User: How can a nanobody grip a site where greasy, aromatic side chains lie among charged arginines? The target is a DUF3793 family protein from Atopobiaceae.

Target sequence: MSGNDALEVRRTFGVLEGCDEAESELCREFAETLVRRASAVICGAKPVALYSWCVRDAREMWPESVLEAKLGELFEVYRAALRDHGLEIEPLHFSRSRVMTMAYRPRLVEDVLSDPRNRAFLARSGYCVDGAEGLVRSMRLRLLAFYQTREKDACTCSKAAAHGFPASSEQGFPHEMGLLFGYPLEDVRGFISGGKATCRGAWISYGDVAKSRRRFEALSRIERECRGRYRAGATLGALLESA

Starting nanobody: EVQLQASGGGLVQAGGSLRLSCAASGRTDDSDTMAWFRQAPGKEREFVTAINELFGSTSYTDSVKGRFTISRDNAKNTVYLEMNSLKPEDTAVYYCATSEGSYPFGGFDENAYNYWGQGTQVTVSS

In silico complex, binder last:
């Protein structure tokens, strides 16, 4: 990846004023991780990607409060730049040197809601279905609760075994997000209800095998192509424009 | 670039137990899913189990549910597979794998995995 334009989204390093070598590396890691982990969202194939970004090296360079401030500034700069390309980026949770990150395209989230069956399913499950903003907000709240519960469990895990614990495991991941990851409603419902799988790939299918395999391969191809272009020197901006 | 080293295989009597380890090095901090696959002689490689830290989930193929347990030590970047009540049909080379992609619910397809270990042989005698 080209170092001098790796962060084209912020095209002038003057936006991150006082950007030294360490700050430049943090921005490069952000962009590389975004492309690697959210390539299908960048290329317009998925509404939402959820991933963690490990900042362990940066934590060793800066005190935690300084790092949190730098991450906040970084996310604000990239959020502003990425919005011009129809992509939103949000940090959900910072714990144990990991930033849990959501990248999404509001336009594609609206497409999920345009199917009345998806809307009805999400509404019955307690999500806001008035539009992409409301849906993402209600999903974010459940994700935050899930990650905060896991953080508490990690702090007490060695002592919980004696009591037949854990009570906090009731805060499961909101699997309804599968619709936002681009999975068919049938497959999301099948997974949640514990149905009989028909095939497995990037997710579990409960429907037509041939159709599901074509969807798995199409997604895999898009991800490989997007990552390949980035490794060959395409900028993040160029990837976003071809979506 | 991730490098994976699987170990802990061996010969065991039916009903016995083994613990496999998969140590990861390189840029493993970005991998959310680590998995075990296995390949019996003359068969295609099949999914056994996966653990996803981001979603707090584990998954198992039906034939190992209740007998196998996957766990992860993030401090050591190591994934373990505790195998109990072993059967002759569990005989296979066991491979660990990680994925760079984000695959919630997922990663049952070997094509979802970017990095693979060399495998470790498990043989269960009757």

Advisor: It has to cover the nonpolar patches while leaving polar groups with partners. Every structure and binding verdict here comes from computation, not experiment. Numbering runs sequentially along each chain, without an antibody scheme.

User: The first round is L54I/F105P. Binder L54, in CDR2, touches target L50, Y51 and Y147, while F105, in CDR3, meets target H175, G178, Y183 and F191. Does this hurt binding?

Advisor: Yes, it is predicted to. The binder shifts, I54 trades packing against Y147 for M100, and P105 only grazes I204. Losing the large ring may leave an aromatic patch uncovered, though either replacement could contribute.

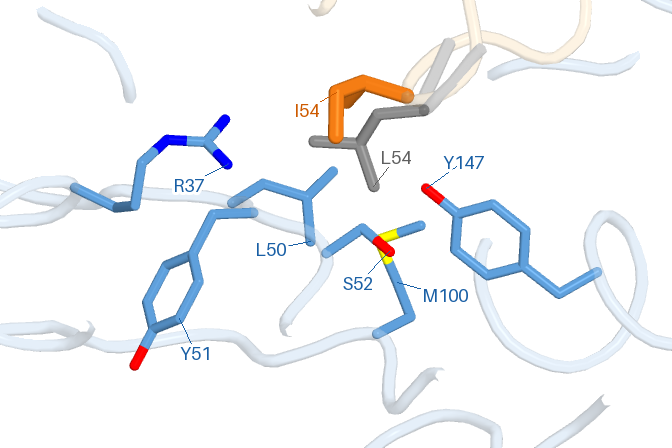
L54I near target L50, Y51, M100 and Y147, with the old side chain gray, the new one orange and target residues blue. Only one of the repeated predictions is pictured each time, with dashes for its possible hydrogen bonds; the description keeps to bonds found in a majority of the models.

User: Rate E53L/P104G. Binder E53 forms a salt bridge and backbone hydrogen bond with target R150, and P104 rests against target F181.

Advisor: Most likely very harmful, as no reliable binding arrangement is predicted. Leucine cannot pair with arginine's charge and glycine loosens the loop, but their effects cannot be separated.

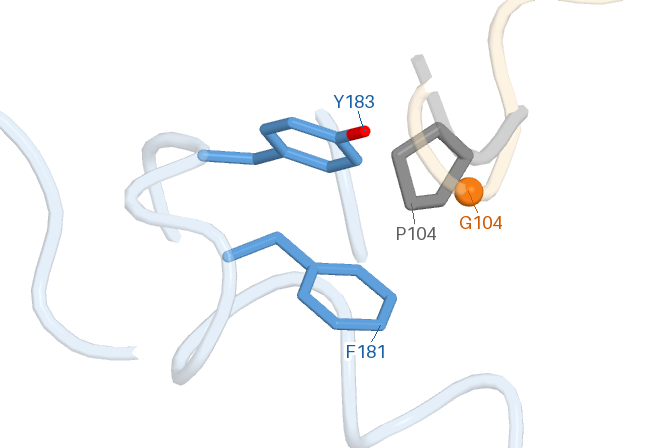
P104G with target F181 and Y183.

User: Estimate the effect of G101D/S102W. In CDR3, G101 brushes target R37, and S102 hydrogen-bonds to the backbone of target L50.

Advisor: It likely impairs binding greatly, and the model cannot place the binder with confidence. Two larger side chains may crowd the loop, and tryptophan gives up serine's hydroxyl.

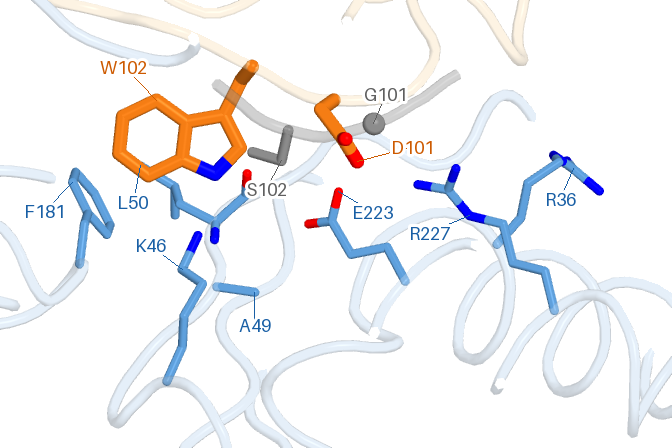
G101D/S102W laid onto the earlier pose, near target R36, L50, F181 and R227.

User: Does L54K/G56I hurt? Binder L54 sits against target L50, Y51 and Y147, and G56 just reaches target F146.

Advisor: Yes, the predicted loss is large, with no dependable pose. Putting lysine's charge into a nonpolar patch is a plausible cause, although isoleucine could also strain CDR2.

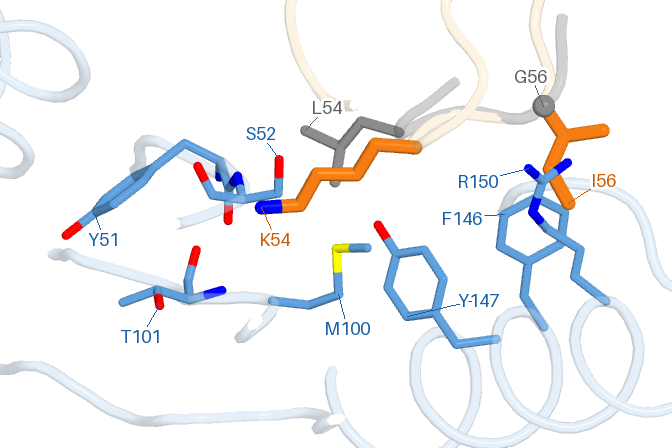
L54K/G56I laid onto the earlier pose, near target Y51, M100, F146 and Y147.

User: Rate E53L/P104D, again replacing the binder's partners for target R150 and F181.

Advisor: Very harmful, most likely, and again no trustworthy complex emerges. The recurrence of E53L casts suspicion on it, but aspartate beside an aromatic ring could be costly too.

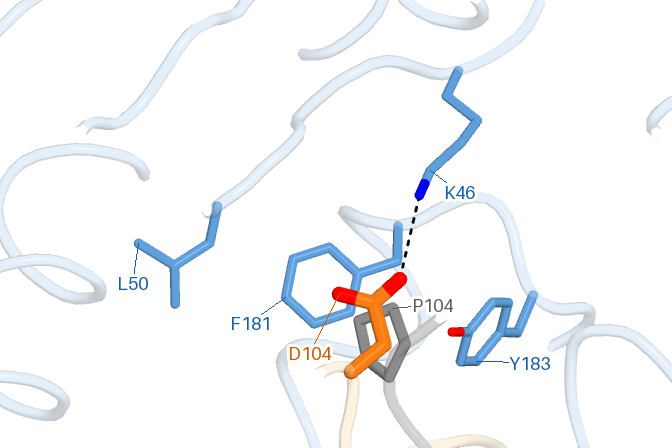
P104D with target K46, L50, F181 and Y183.

User: What do you estimate for F55Y/P104L? Binder F55 lies against target L50, F173 and F181, and P104 also touches F181.

Advisor: It likely improves binding greatly, and becomes the baseline. Y55 keeps the same partners. L104 reaches target F173, H175, F181 and Y183, with a backbone hydrogen bond to Y183, and binder G107 gains a backbone bond to target G201. Wider nonpolar coverage or a reshaped loop may help, but neither replacement is tested alone.

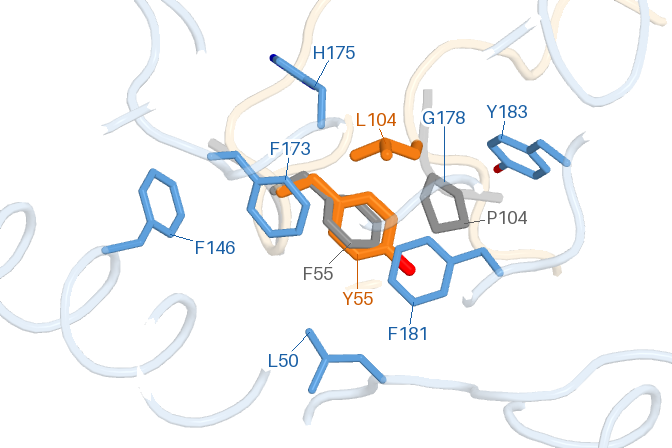
F55Y/P104L among target L50, F173, H175, F181 and Y183.

User: Does S102N/F105Y hurt? In this baseline, S102 hydrogen-bonds to target R37. F105 contacts target Y183, V188, F191, W203 and I204, and bonds to I204 backbone to backbone.

Advisor: Yes, predicted binding weakens as the binder moves. N102 keeps R37 and adds a bond to the L50 backbone. Y105 hydrogen-bonds to H175 but loses Y183, V188, W203 and the backbone bond. The new polar contacts may not repay the lost packing.

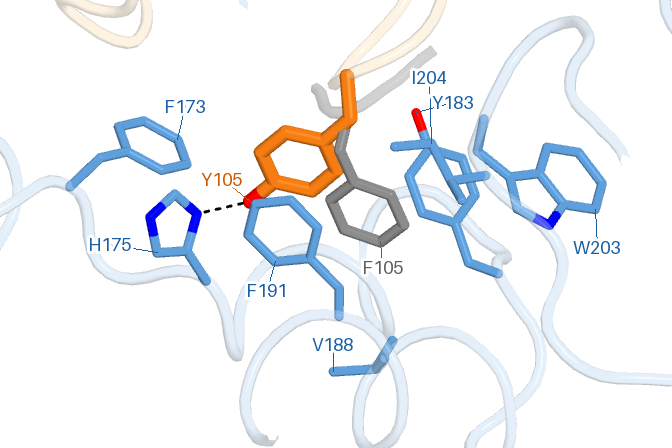
F105Y among target H175, Y183, V188, F191, W203 and I204.

User: Rate G101L. That binder glycine only skims target R37 and R227.

Advisor: Harmful, most likely. L101 makes little contact, merely brushing target E223 and R227. The binder repositions, losing E100's packing against target R36 and G107's bond to target G201. Greasy bulk seems ill suited to this charged spot.

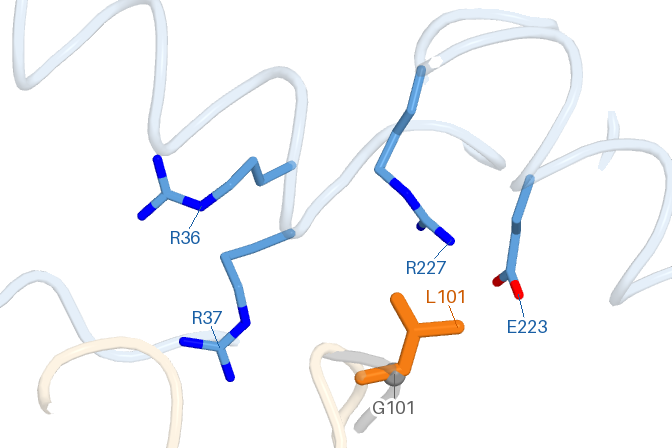
G101L near target R36, R37, E223 and R227.

User: Estimate L54I/Y55F. Binder L54 now touches target L50, Y51, M100 and Y147, and Y55 touches L50, F173 and F181.

Advisor: It likely impairs binding. F55 keeps the ring's partners, whereas I54 gains S52 but stops packing against L50 and Y147. Branching close to the backbone may fit less well than leucine's shape.

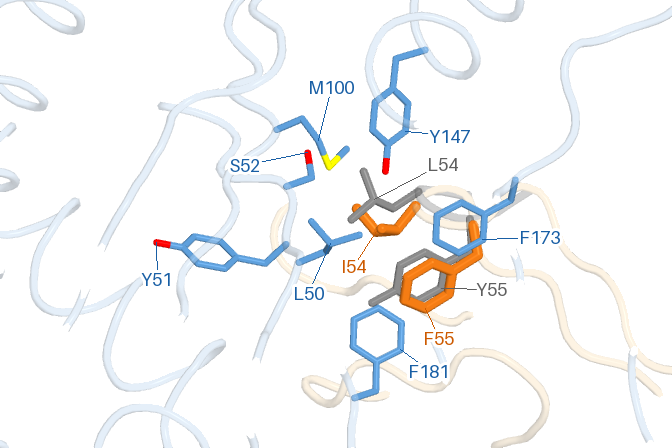
L54I/Y55F with target L50, Y51, S52, Y147, F173 and F181.

User: Does A112L hurt? This CDR3 alanine has no lasting contact with the target.

Advisor: No, it is predicted to help, and joins the baseline. L112 reaches target A202, probably adding a nonpolar contact that alanine is too short to make.

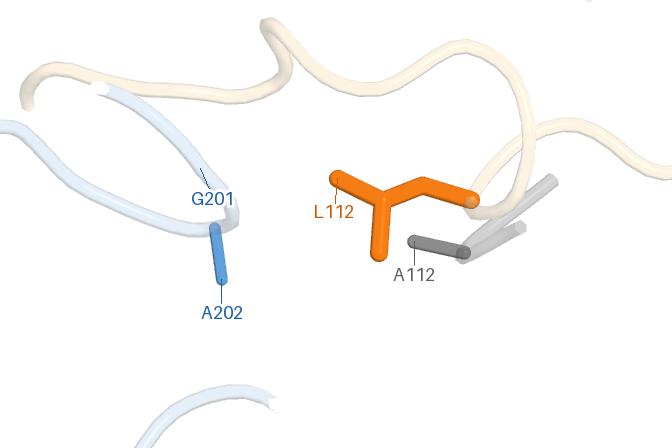
A112L beside target G201 and A202.

User: Rate E100G/F108N. Binder E100 lies along target R36, with a backbone bond to R37. F108 covers target R200, G201 and I204, and bonds to G201 backbone to backbone.

Advisor: Most likely very harmful. In the altered pose, G100 keeps the bond to R37 but loses R36, and N108 has no stable partner. Losing the ring's grip on the target loop probably matters, though E100G may share the blame.

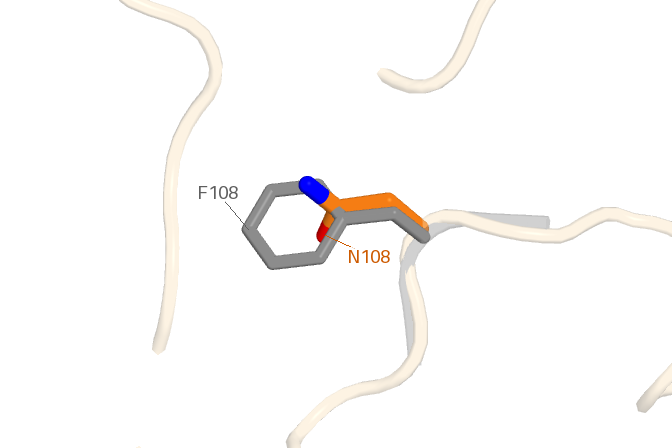
F108N, with the old binder laid onto the new pose and no target residue close enough to draw.

User: Estimate D30V/G56L. D30, in CDR1, forms a salt bridge with target R98, while G56 lightly touches target F146 and R150.

Advisor: It likely maintains binding, so the baseline stands. V30 gives up the bridge, but the binder resettles, with D32 pairing with R98 and L56 leaning on F146 and R150. Gains and losses may cancel.

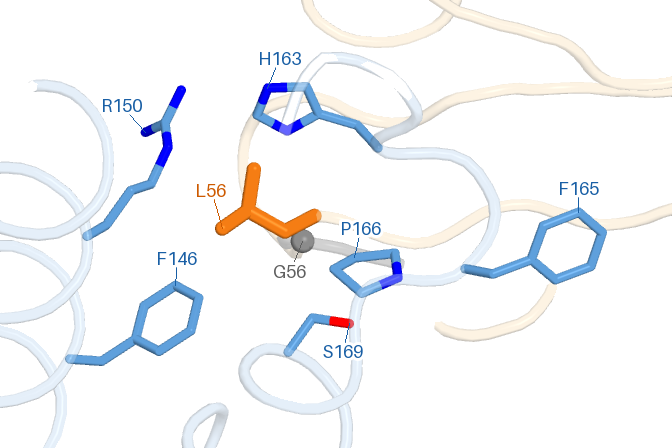
G56L near target F146, R150, F165 and P166.

User: Does R27N hurt? This CDR1 arginine has no consistent target partner in the baseline.

Advisor: Yes, the predicted loss is large. N27 has no partner either. Nearby contacts rearrange, with binder D30 leaving target R98 for R36, but they do not clearly explain the result.

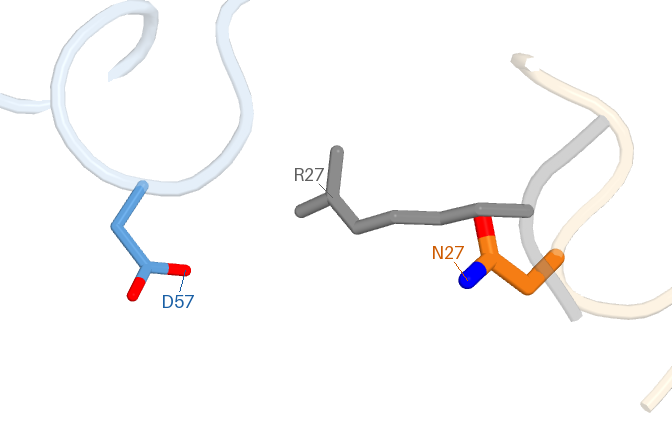
R27N with target D57.

User: Rate L54V/G106L. Binder L54 contacts target L50, Y51 and M100, with a backbone bond to Y147. G106 grazes target G201, A202 and W203.

Advisor: Very harmful, most likely. V54 keeps that bond but swaps M100 for S52, and L106 finds no steady partner. The binder moves and G107 loses its bond to target G201. Valine may be too short, or CDR3 may need glycine's flexibility here.

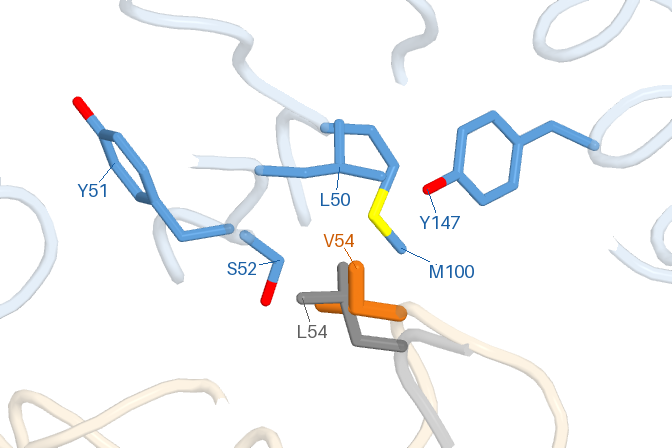
L54V with target L50, Y51, S52, M100 and Y147.

User: Estimate Y55F/L104G. Binder Y55 touches target L50, F173 and F181. L104 contacts F173, H175, F181 and Y183, with a backbone bond to Y183.

Advisor: It likely improves binding, and becomes the baseline. F55 keeps the same partners, while G104 makes no lasting contact. The binder shifts, and its D30 trades a salt bridge with target R98 for one with R37. Glycine may let CDR3 settle differently, but the local contacts do not explain the gain. This also points toward E53L as the trouble in E53L/P104G, albeit in a different background.

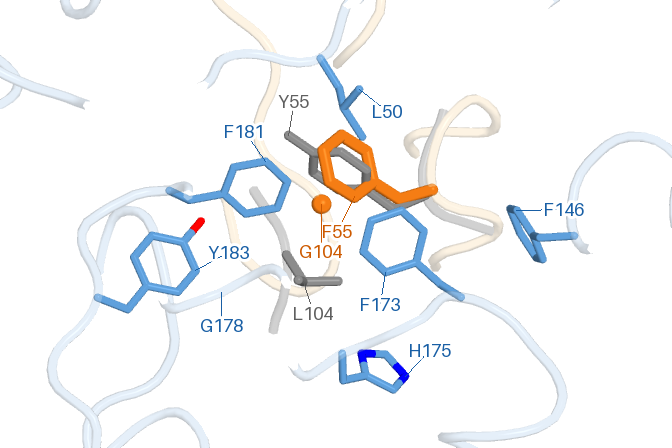
Y55F/L104G with target L50, F173, H175, F181 and Y183.

User: Which design is best overall?

Advisor: That last one, predicted to bind far better than the start, with a confidently modelled interface. Position 55 is back to phenylalanine, so the net replacements are P104G/A112L.

Final sequence: EVQLQASGGGLVQAGGSLRLSCAASGRTDDSDTMAWFRQAPGKEREFVTAINELFGSTSYTDSVKGRFTISRDNAKNTVYLEMNSLKPEDTAVYYCATSEGSYGFGGFDENLYNYWGQGTQVTVSS

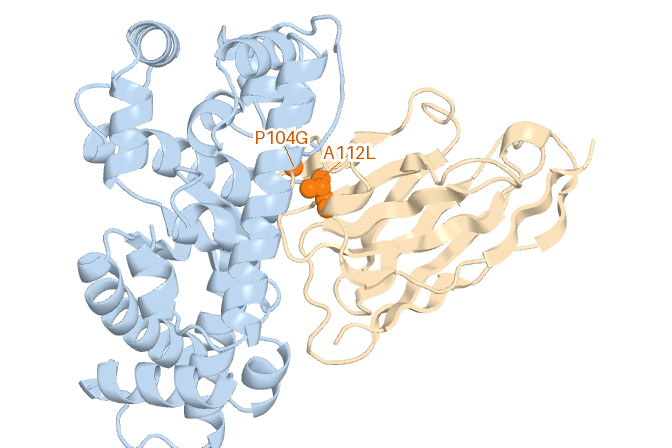
The final complex, with the target pale blue, the binder pale orange and side chains that differ from the start as orange spheres.

User: What does this target want from a binder?

Advisor: The predictions favor nonpolar anchors flanked by acids. Binder L54 fits against target L50, Y51, M100 and Y147, and an aromatic ring at 55 covers L50, F173 and F181. Binder F105 meets target F173, H175 and F191. Binder F108 and L112 hold the target loop from R200 to I204, supported by backbone hydrogen bonds from G107 and F108.

Around these anchors, binder D30 pairs with target R36 and R37, D32 with R37 and R98, E100 with R227 and R231, and D109 with R213. Binder R27 is worth keeping and, in the final model, pairs with target E29. Position 104 needs no large side chain, since glycine serves in the best design.

The predictions argue against leucine at binder position 101. More tentatively, because these replacements come only in pairs, they disfavor leucine at 53, bulk at 102 or 106, lysine, isoleucine or valine at 54, and giving up phenylalanine at 105 or 108.